# Reading the interface of a minibinder against a Segatella baroniae lipoprotein

The surface covered by the binder was a mostly helical patch on a putative lipoprotein from Segatella baroniae. Aromatic and aliphatic side chains lay there among polar ones, offering both nonpolar packing and hydrogen bonds.

Target sequence: MLFKQNIFLLSLFLLATSCGHSHGDGREKVLDGFADAYFNYDFQTAAQFCSPESSKWLRYEASQMTQADVDRLASKGFGAAHSIVDVENLSDSLAQYTLDVNDYYATAALDSVGRVVDHMLFKVSLRRRNNNWEVVLDSPLRPYKPYQNK

Starting minibinder, 69 residues: VNFRRMVENLIENALSPKHRRALQAIVDRHAGGRELSDDEYEDVADEFLEQHPKLKRLLEIAAFAFSDQ

Structure prediction before any mutation:
């Protein structure tokens, strides 16, 4: 209740800076723009590469961030990077990429404490709509765990 | 957005005592004994947040989390 009021007042100050969607040509350009923003917790920029209905999942991820997460990101001093390690073309209008994210900060919500991890895999889906590619999220992005030998 | 009201509300309700003193000092420096315009309150807010980048980032993340889109 009190936290919500303070956030609302502060949100009025910050809302003047935001608006817009970006539907880029070039599927991998859209993916790279999204990943550069998302894995560095720039949710506003990341949303510009996504379908409109995906924004709720970015807002959910933002709502899970804590002051401790922000402090750890500031202490980290360098951003996460990514590389494409696989692509599946599921149809003419749907592709799924596997990204290797380096120096990934796993938040306290994901990793109970929050820490930087050298490598973490993620699958990111892109959809073509009106001849433009966009990232599509139907759930929060979570680490992808391929085959594990038990 | 009413920057004067925003600054006043931050001082009264939202900031730690350390952050409140820092913001008030910036207000006082710009005022020099007069009332500030809305543009000057925007400059005060920008200066304060630039001096407190962790707070700025937390506020940006929170603003996004509660946006309509």
């Amino acid at each position: 209740m009190l936290f919500k009021q303070n956030i609302f007042l502060l949100s009025l100050f910050l809302l003047a800076t935001s608006c817009g969607h970006s539907h880029g040509d070039g599927r991998e350009k859209v993916l790279d723009g999204f990943a550069d923003a998302y894995f560095n917790y720039d949710f506003q920029t990341a949303a510009q590469f996504c379908s409109p209905e995906s924004s709720k999942w970015l807002r959910y991820e933002a709502s899970q961030m804590t002051q401790a997460d922000v402090d750890r990101l500031a202490s980290k001093g360098f951003g996460a990077a990514h590389s494409i390690v696989d692509v599946e073309n599921l149809s003419d209008s749907l592709a799924q990429y596997t990204l290797d994210v380096n120096d990934y900060y796993a938040t306290a919500a994901l990793d109970s404490v929050g820490r930087v991890v050298d490598h973490m895999l993620f699958k990111v889906s892109l959809r073509r709509r009106n001849n433009n590619w966009e990232v599509v999220l139907d759930s929060p992005l979570r680490p992808y765990k391929p085959y594990q030998n038990k | 957005v009413n920057f004067r009201r925003m600054v006043e509300n931050l001082i009264e309700n939202a900031l730690s005592p350390k952050h409140r003193r820092a913001l008030q000092a910036i207000v006082d420096r710009h005022a020099g004994g007069r009332e500030l315009s809305d543009d000057e309150y925007e400059d005060v807010a920008d200066e304060f947040l630039e001096q407190h980048p962790k707070l700025k980032r937390l506020l940006e993340i929170a603003a996004f989390a509660f946006s309509d889109q």

All structures and outcomes here were computed, with a prediction rather than an experiment deciding each comparison.

At the start, the binder's helix 4 supplied most of the interface. Its F64 lay among target F43, Q44, A47, L58, R59 and A62, while its I61 met target F43, A62 and M65. Binder R57, L58 and A65, along with loop residue K54, extended the contact.

Each trial mutated the baseline, meaning the best design up to that point. Below, residues belong to the binder unless marked as the target's.

## Trial 1

V1Y, K54R, L58I and S67D were predicted to diminish binding. K54 had rested against target D71 and A74, and L58 against target Q67 and V70. The variant could not be placed reliably, so its contacts were unknown. Isoleucine branches closer to the backbone than leucine and may have fitted less well, but no mutation was tested alone.

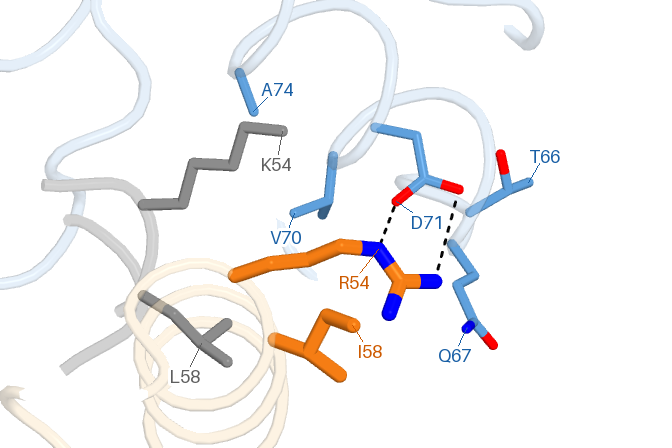
K54R and L58I near target Q67, V70, D71 and A74, with old side chains gray, new ones orange and target residues blue. Each close-up shows one of several predicted models, with close polar atoms joined by dashes; a bond that most other predictions lack is treated as absent in the text.

## Trial 2

Together, K54F, A65F and S67W were predicted to diminish binding sharply. Small A65 had sat against target A62 and S63, where a phenyl ring might lack room. The other mutations added bulk in loops near target D71 and R59. No dependable binding arrangement emerged to confirm crowding.

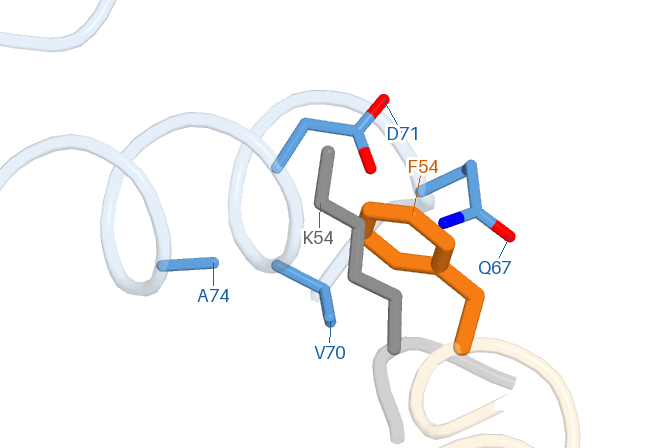
K54F overlaid on the earlier pose, beside target V70, D71 and A74.

## Trial 3

Predicted binding diminished greatly with F64Y, F66H and Q69E. Tyrosine added a hydroxyl to the ring lying by target F43 and L58. F66 had lacked a steady partner, and Q69 had only grazed target R59. With the new placement uncertain, the loss could not be assigned to any one change.

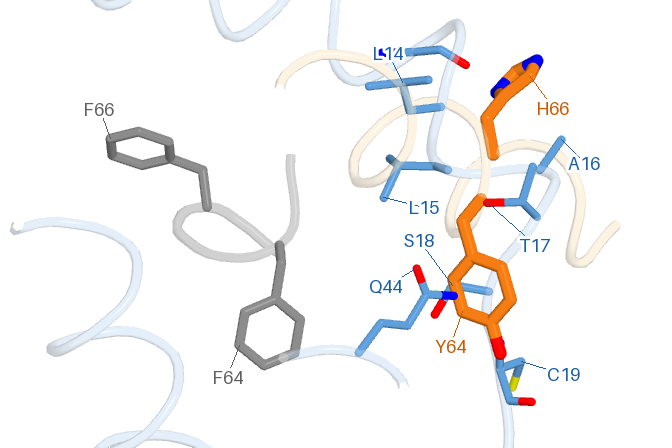
F64Y and F66H superimposed on the earlier pose, with target L12, L15, S18 and Q44.

## Trial 4

The combination L10V, N13T, R57H and F64A was predicted to diminish binding severely. R57 had hydrogen-bonded to the backbone of target N40 and leaned on target V70. Histidine has less reach, and alanine at 64 removed a broadly contacting ring. Either could explain why the model found no convincing complex. L10 and N13 had made no lasting target contact.

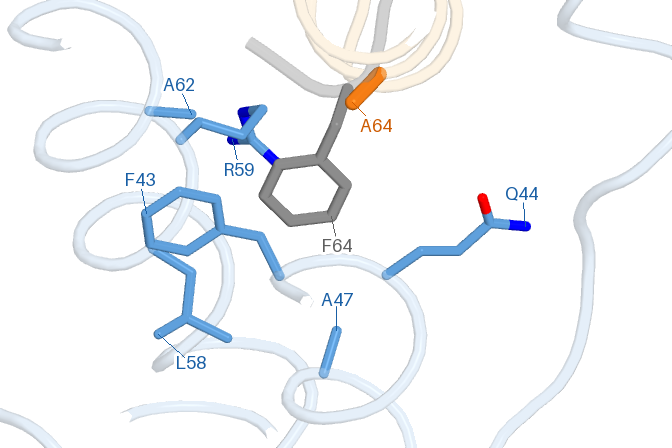
F64A on the earlier pose, among target F43, Q44, A47, L58, R59 and A62.

## Trial 5

L49V, K54L, F64Q and F66L greatly diminished predicted binding, and the binder's position became unclear. Of the replaced residues, only K54 and F64 had engaged the target steadily. Flexible, polar glutamine was plausibly a poor substitute for a flat ring against target F43 and L58.

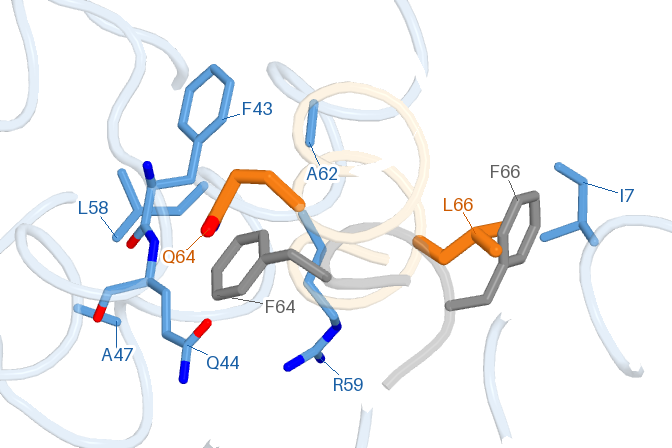
F64Q and F66L overlaid on the earlier pose, with target F43, L58 and A62.

## Trial 6

With A14L, L58I, A63I and F64W, binding was predicted to diminish steeply. Tryptophan kept position 64 aromatic but may have been too large for the space between target F43 and R59. L58I also reshaped a side chain that had met target Q67 and V70. No trustworthy structure was available to separate these possibilities.

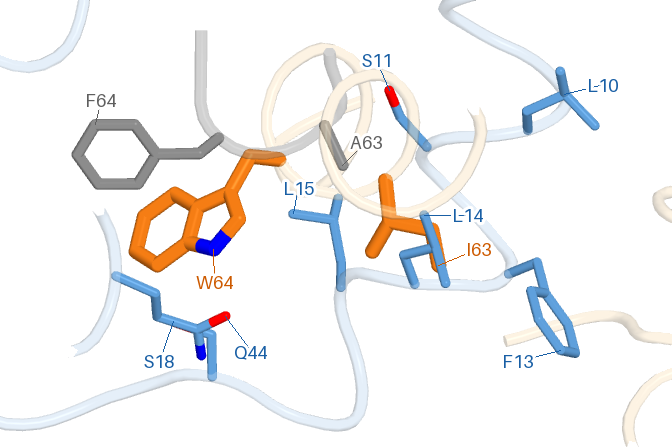
F64W and A63I placed on the earlier pose, with target L10, L14, S18 and Q44.

## Trial 7

E60P, I61M and A63I were predicted to diminish binding. Neither E60 nor A63 had held a steady target contact, but proline lacks the backbone NH that helices use and may have distorted helix 4. Methionine also replaced the compact I61 beside target F43, A62 and M65. How the variant docked remained unresolved.

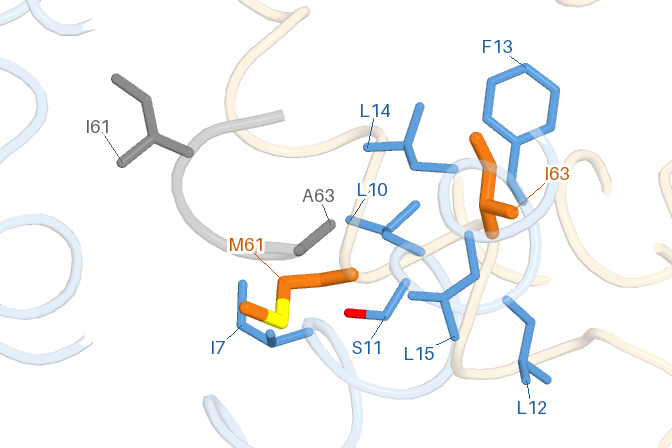
I61M and A63I on the earlier pose, with target I7, L10, S11 and L14.

## Trial 8

Introducing L59M, A63V and F64T diminished modelled binding by a wide margin. Only F64 had been a consistent interface residue, making the loss of its ring the likeliest cause, although the variant had no reliable placement. The starting design remained the baseline.

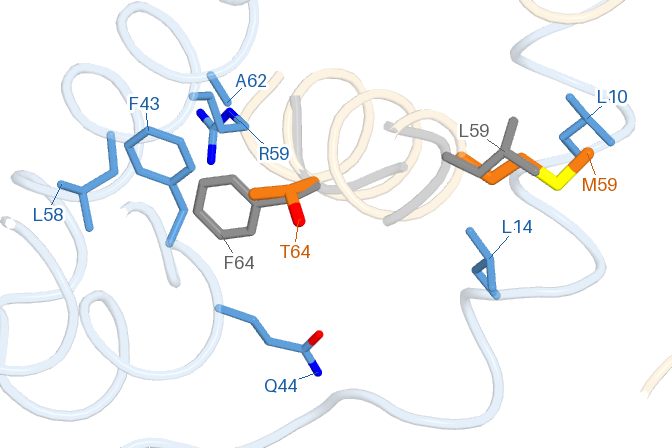
F64T and L59M superimposed on the earlier pose, with target F43, L58, R59 and A62.

## Trial 9

F3M, N13F and R57Y were predicted to boost binding greatly. Positions 3 and 13 both acquired partners: M3 met target F3, and F13 lay against target Q64 and T66. Y57 kept the contact with target V70 but hydrogen-bonded to the backbone of target Y41 instead of N40.

The binder also shifted. K54 left target A74, while A14 formed a backbone-to-backbone hydrogen bond with target Q67, and S16 bonded to that residue too. F13 may have helped seat this loop as a second contact region. All three mutations entered the baseline.

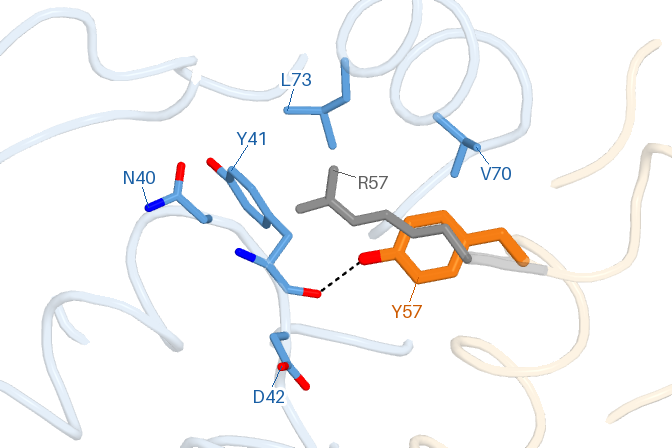
R57Y beside target N40, Y41, V70 and L73.

## Trial 10

E42D, L55I, A63S and Q69R were predicted to diminish binding strongly. In the new baseline, E42 had formed a salt bridge with target K4, L55 had touched target Q67, and A63 had met target I7. Shorter aspartate might have strained the bridge, and R69 might have repelled target R59, but the modelled complex was too uncertain to tell.

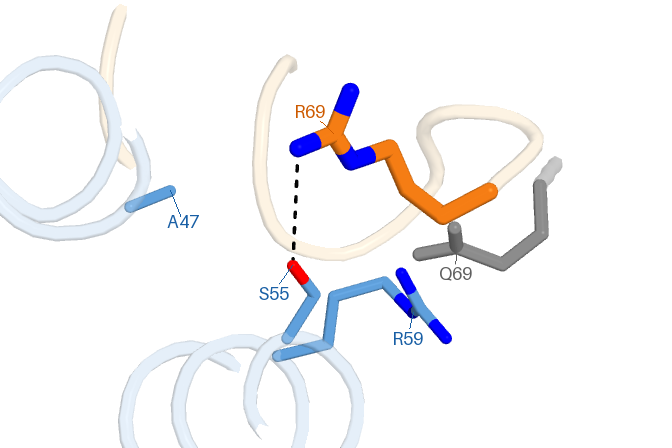
Q69R with target A47, S55 and R59.

## Trial 11

Computed binding diminished sharply after Y57F, I61S and S67M. Phenylalanine lacked the hydroxyl with which Y57 could bond to the backbone of target Y41. Serine offered little nonpolar surface where I61 had covered target F43, A62 and M65. Both losses may have contributed, though the new contacts could not be established.

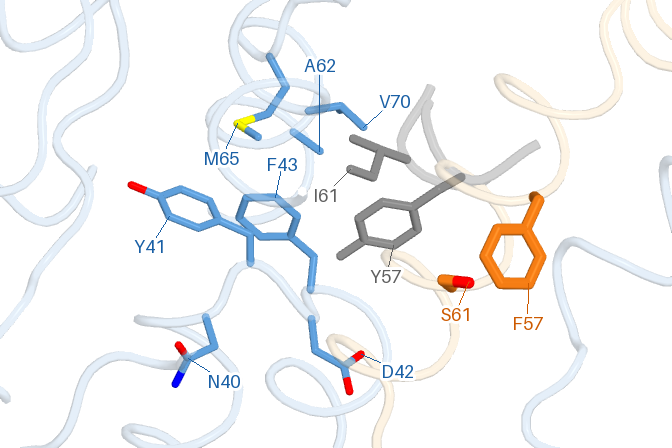
I61S and Y57F overlaid on the earlier pose, near target Y41, F43, A62 and M65.

## Trial 12

M3Q, F13R and Y57F were predicted to diminish binding substantially. Q3 no longer held target F3, and R13 lost target Q64 and T66. F57 lay against target Y41, V70 and L73, but without the former hydrogen bond.

As the binder moved, K54 regained target A74, and A14 and S16 lost their bonds to target Q67. This near reversal of trial 9 was consistent with F13 anchoring the loop.

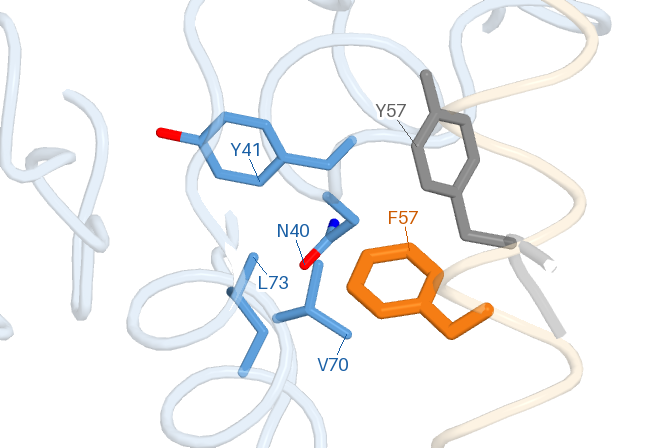
Y57F near target Y41, V70 and L73, with the old binder laid onto the new pose.

## Trial 13

The set A14V, L15E, D46V and F66Y greatly diminished expected binding. A14 had bonded through its backbone to target Q67, and branched valine may have disfavored that loop shape. F66 had rested on target S63, whereas L15 and D46 had made only glancing contacts. Without a credible docked structure, the cause stayed open.

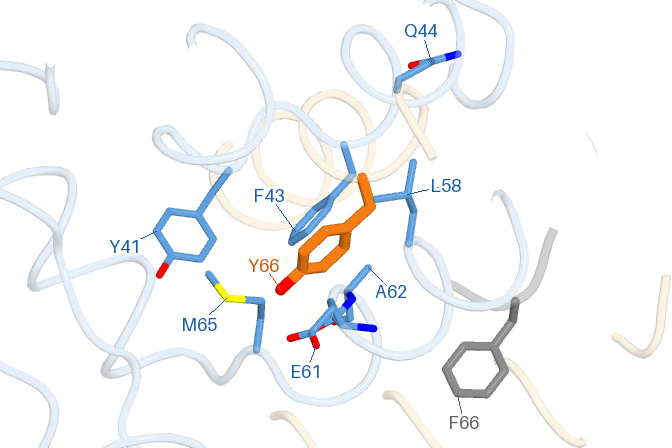
F66Y on the earlier pose, with target F43, E61, A62 and M65.

## Trial 14

For F13M, A14S, L58I and E60D, the prediction was greatly diminished binding. M13 did not keep the contacts with target Q64 and T66, suggesting that hydrophobicity alone was insufficient there. S14 merely brushed target Q67, losing the backbone bond. I58 retained target V70 but lost target T66 and Q67, and I61 parted from target F43. Position 60 stayed out of contact.

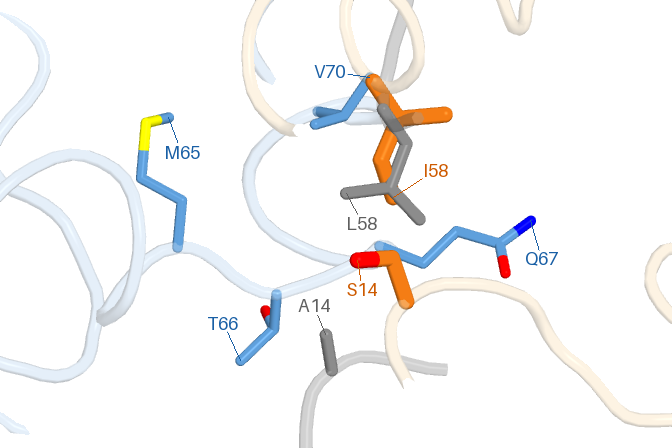
L58I and A14S beside target M65, T66, Q67 and V70.

## Trial 15

M3F, A14Q, K56M and Y57R were predicted to boost binding. Q14 preserved the backbone bond to target Q67, while its longer, amide-bearing side chain bonded to the backbone of target A62 and M65. It also touched target S63, whose backbone gained a hydrogen bond from N9.

These additions plausibly outweighed the contacts lost between position 3 and target F3, and between L58 and target T66. R57 returned to the backbone of target N40, and M56 had no steady partner. This variant became the baseline. Since positions 3 and 57 had reverted, only F13 survived from trial 9.

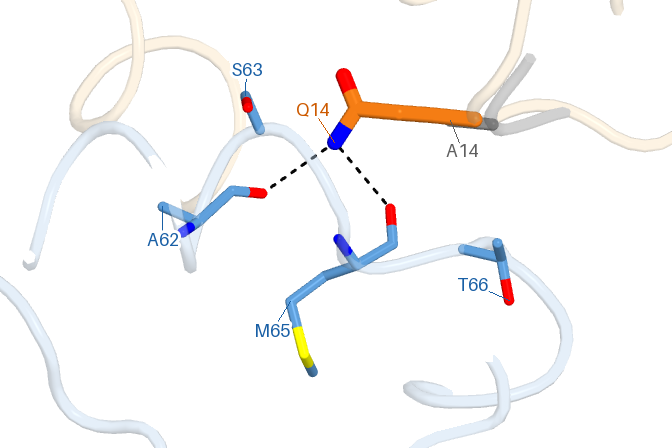
A14Q with target A62, S63, M65 and T66.

## Trial 16

N9L, L15T, I61Q and S67Q were predicted to diminish binding heavily, leaving no well-defined complex. Leucine's side chain could not reproduce the bond from N9 to target S63. Glutamine at 61, like serine earlier, put a polar group where target F43, A62 and M65 probably favored a nonpolar one.

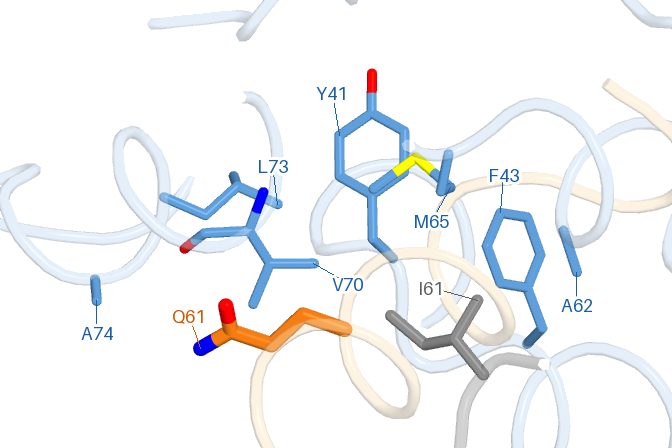
I61Q superimposed on the earlier pose, near target F43, A62 and M65.

## Trial 17

With I61V, F64H, F66W and S67D, modelled binding diminished drastically. Valine shortened one side chain beside target F43 and A62, and histidine made another smaller and more polar. Tryptophan added bulk where F66 had met target S63. Poorer packing along helix 4 was a reasonable inference, although the variant's orientation was uncertain.

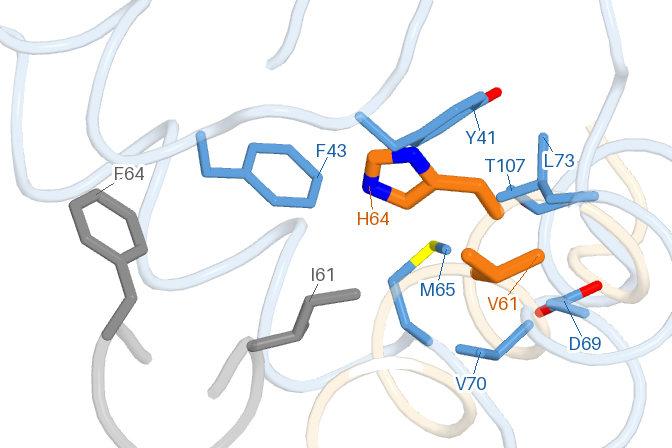
F64H and I61V overlaid on the earlier pose, with target Y41, F43, M65 and V70.

## Trial 18

L55Q, F64Y and Q69V left predicted binding essentially unchanged. Y64 kept the same partners as F64, and Q55 still met target Q67. V69 gave up a faint contact with target R59, while L58 regained target T66. Tyrosine could therefore fit at 64, suggesting that the loss in trial 3 involved its companion mutations or the earlier baseline. These mutations were not carried forward.

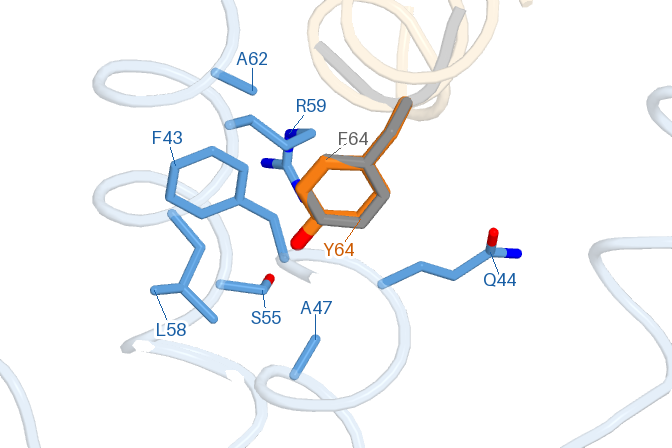
F64Y among target F43, Q44, L58 and R59, with the old binder laid onto the new pose.

## The final design and what the target favored

The best design came from trial 15. It differed from the start by N13F, A14Q and K56M, and was predicted to bind far better, with a confidently modelled interface.

Final sequence: VNFRRMVENLIEFQLSPKHRRALQAIVDRHAGGRELSDDEYEDVADEFLEQHPKLMRLLEIAAFAFSDQ

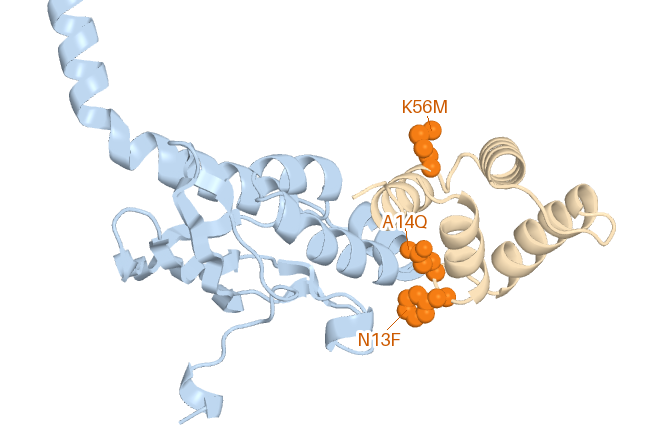
The final complex, with the target pale blue, the binder pale orange and side chains that differ from the start as orange spheres.

The predictions favored a nonpolar face on helix 4: leucine at 58 against target Q67 and V70, isoleucine at 61 against target F43, A62 and M65, and small alanine at 65. Position 64 suited phenylalanine, with tyrosine tolerated in the final background. At 57, arginine or tyrosine could combine packing on target V70 with a bond to the target backbone.

They also favored a second contact region along target A62 to Q67. F13 supplied aromatic packing, Q14 and N9 bonded to the target backbone, and S16 and H19 bonded to target Q67.

Designs fared worse when they carried polar residues at 61, small, nonaromatic or oversized residues or histidine at 64, isoleucine at 58, bulk at 65, proline within helix 4, or replacements for F13. Because mutations always came in groups, these cautions were inferred from patterns rather than isolated effects.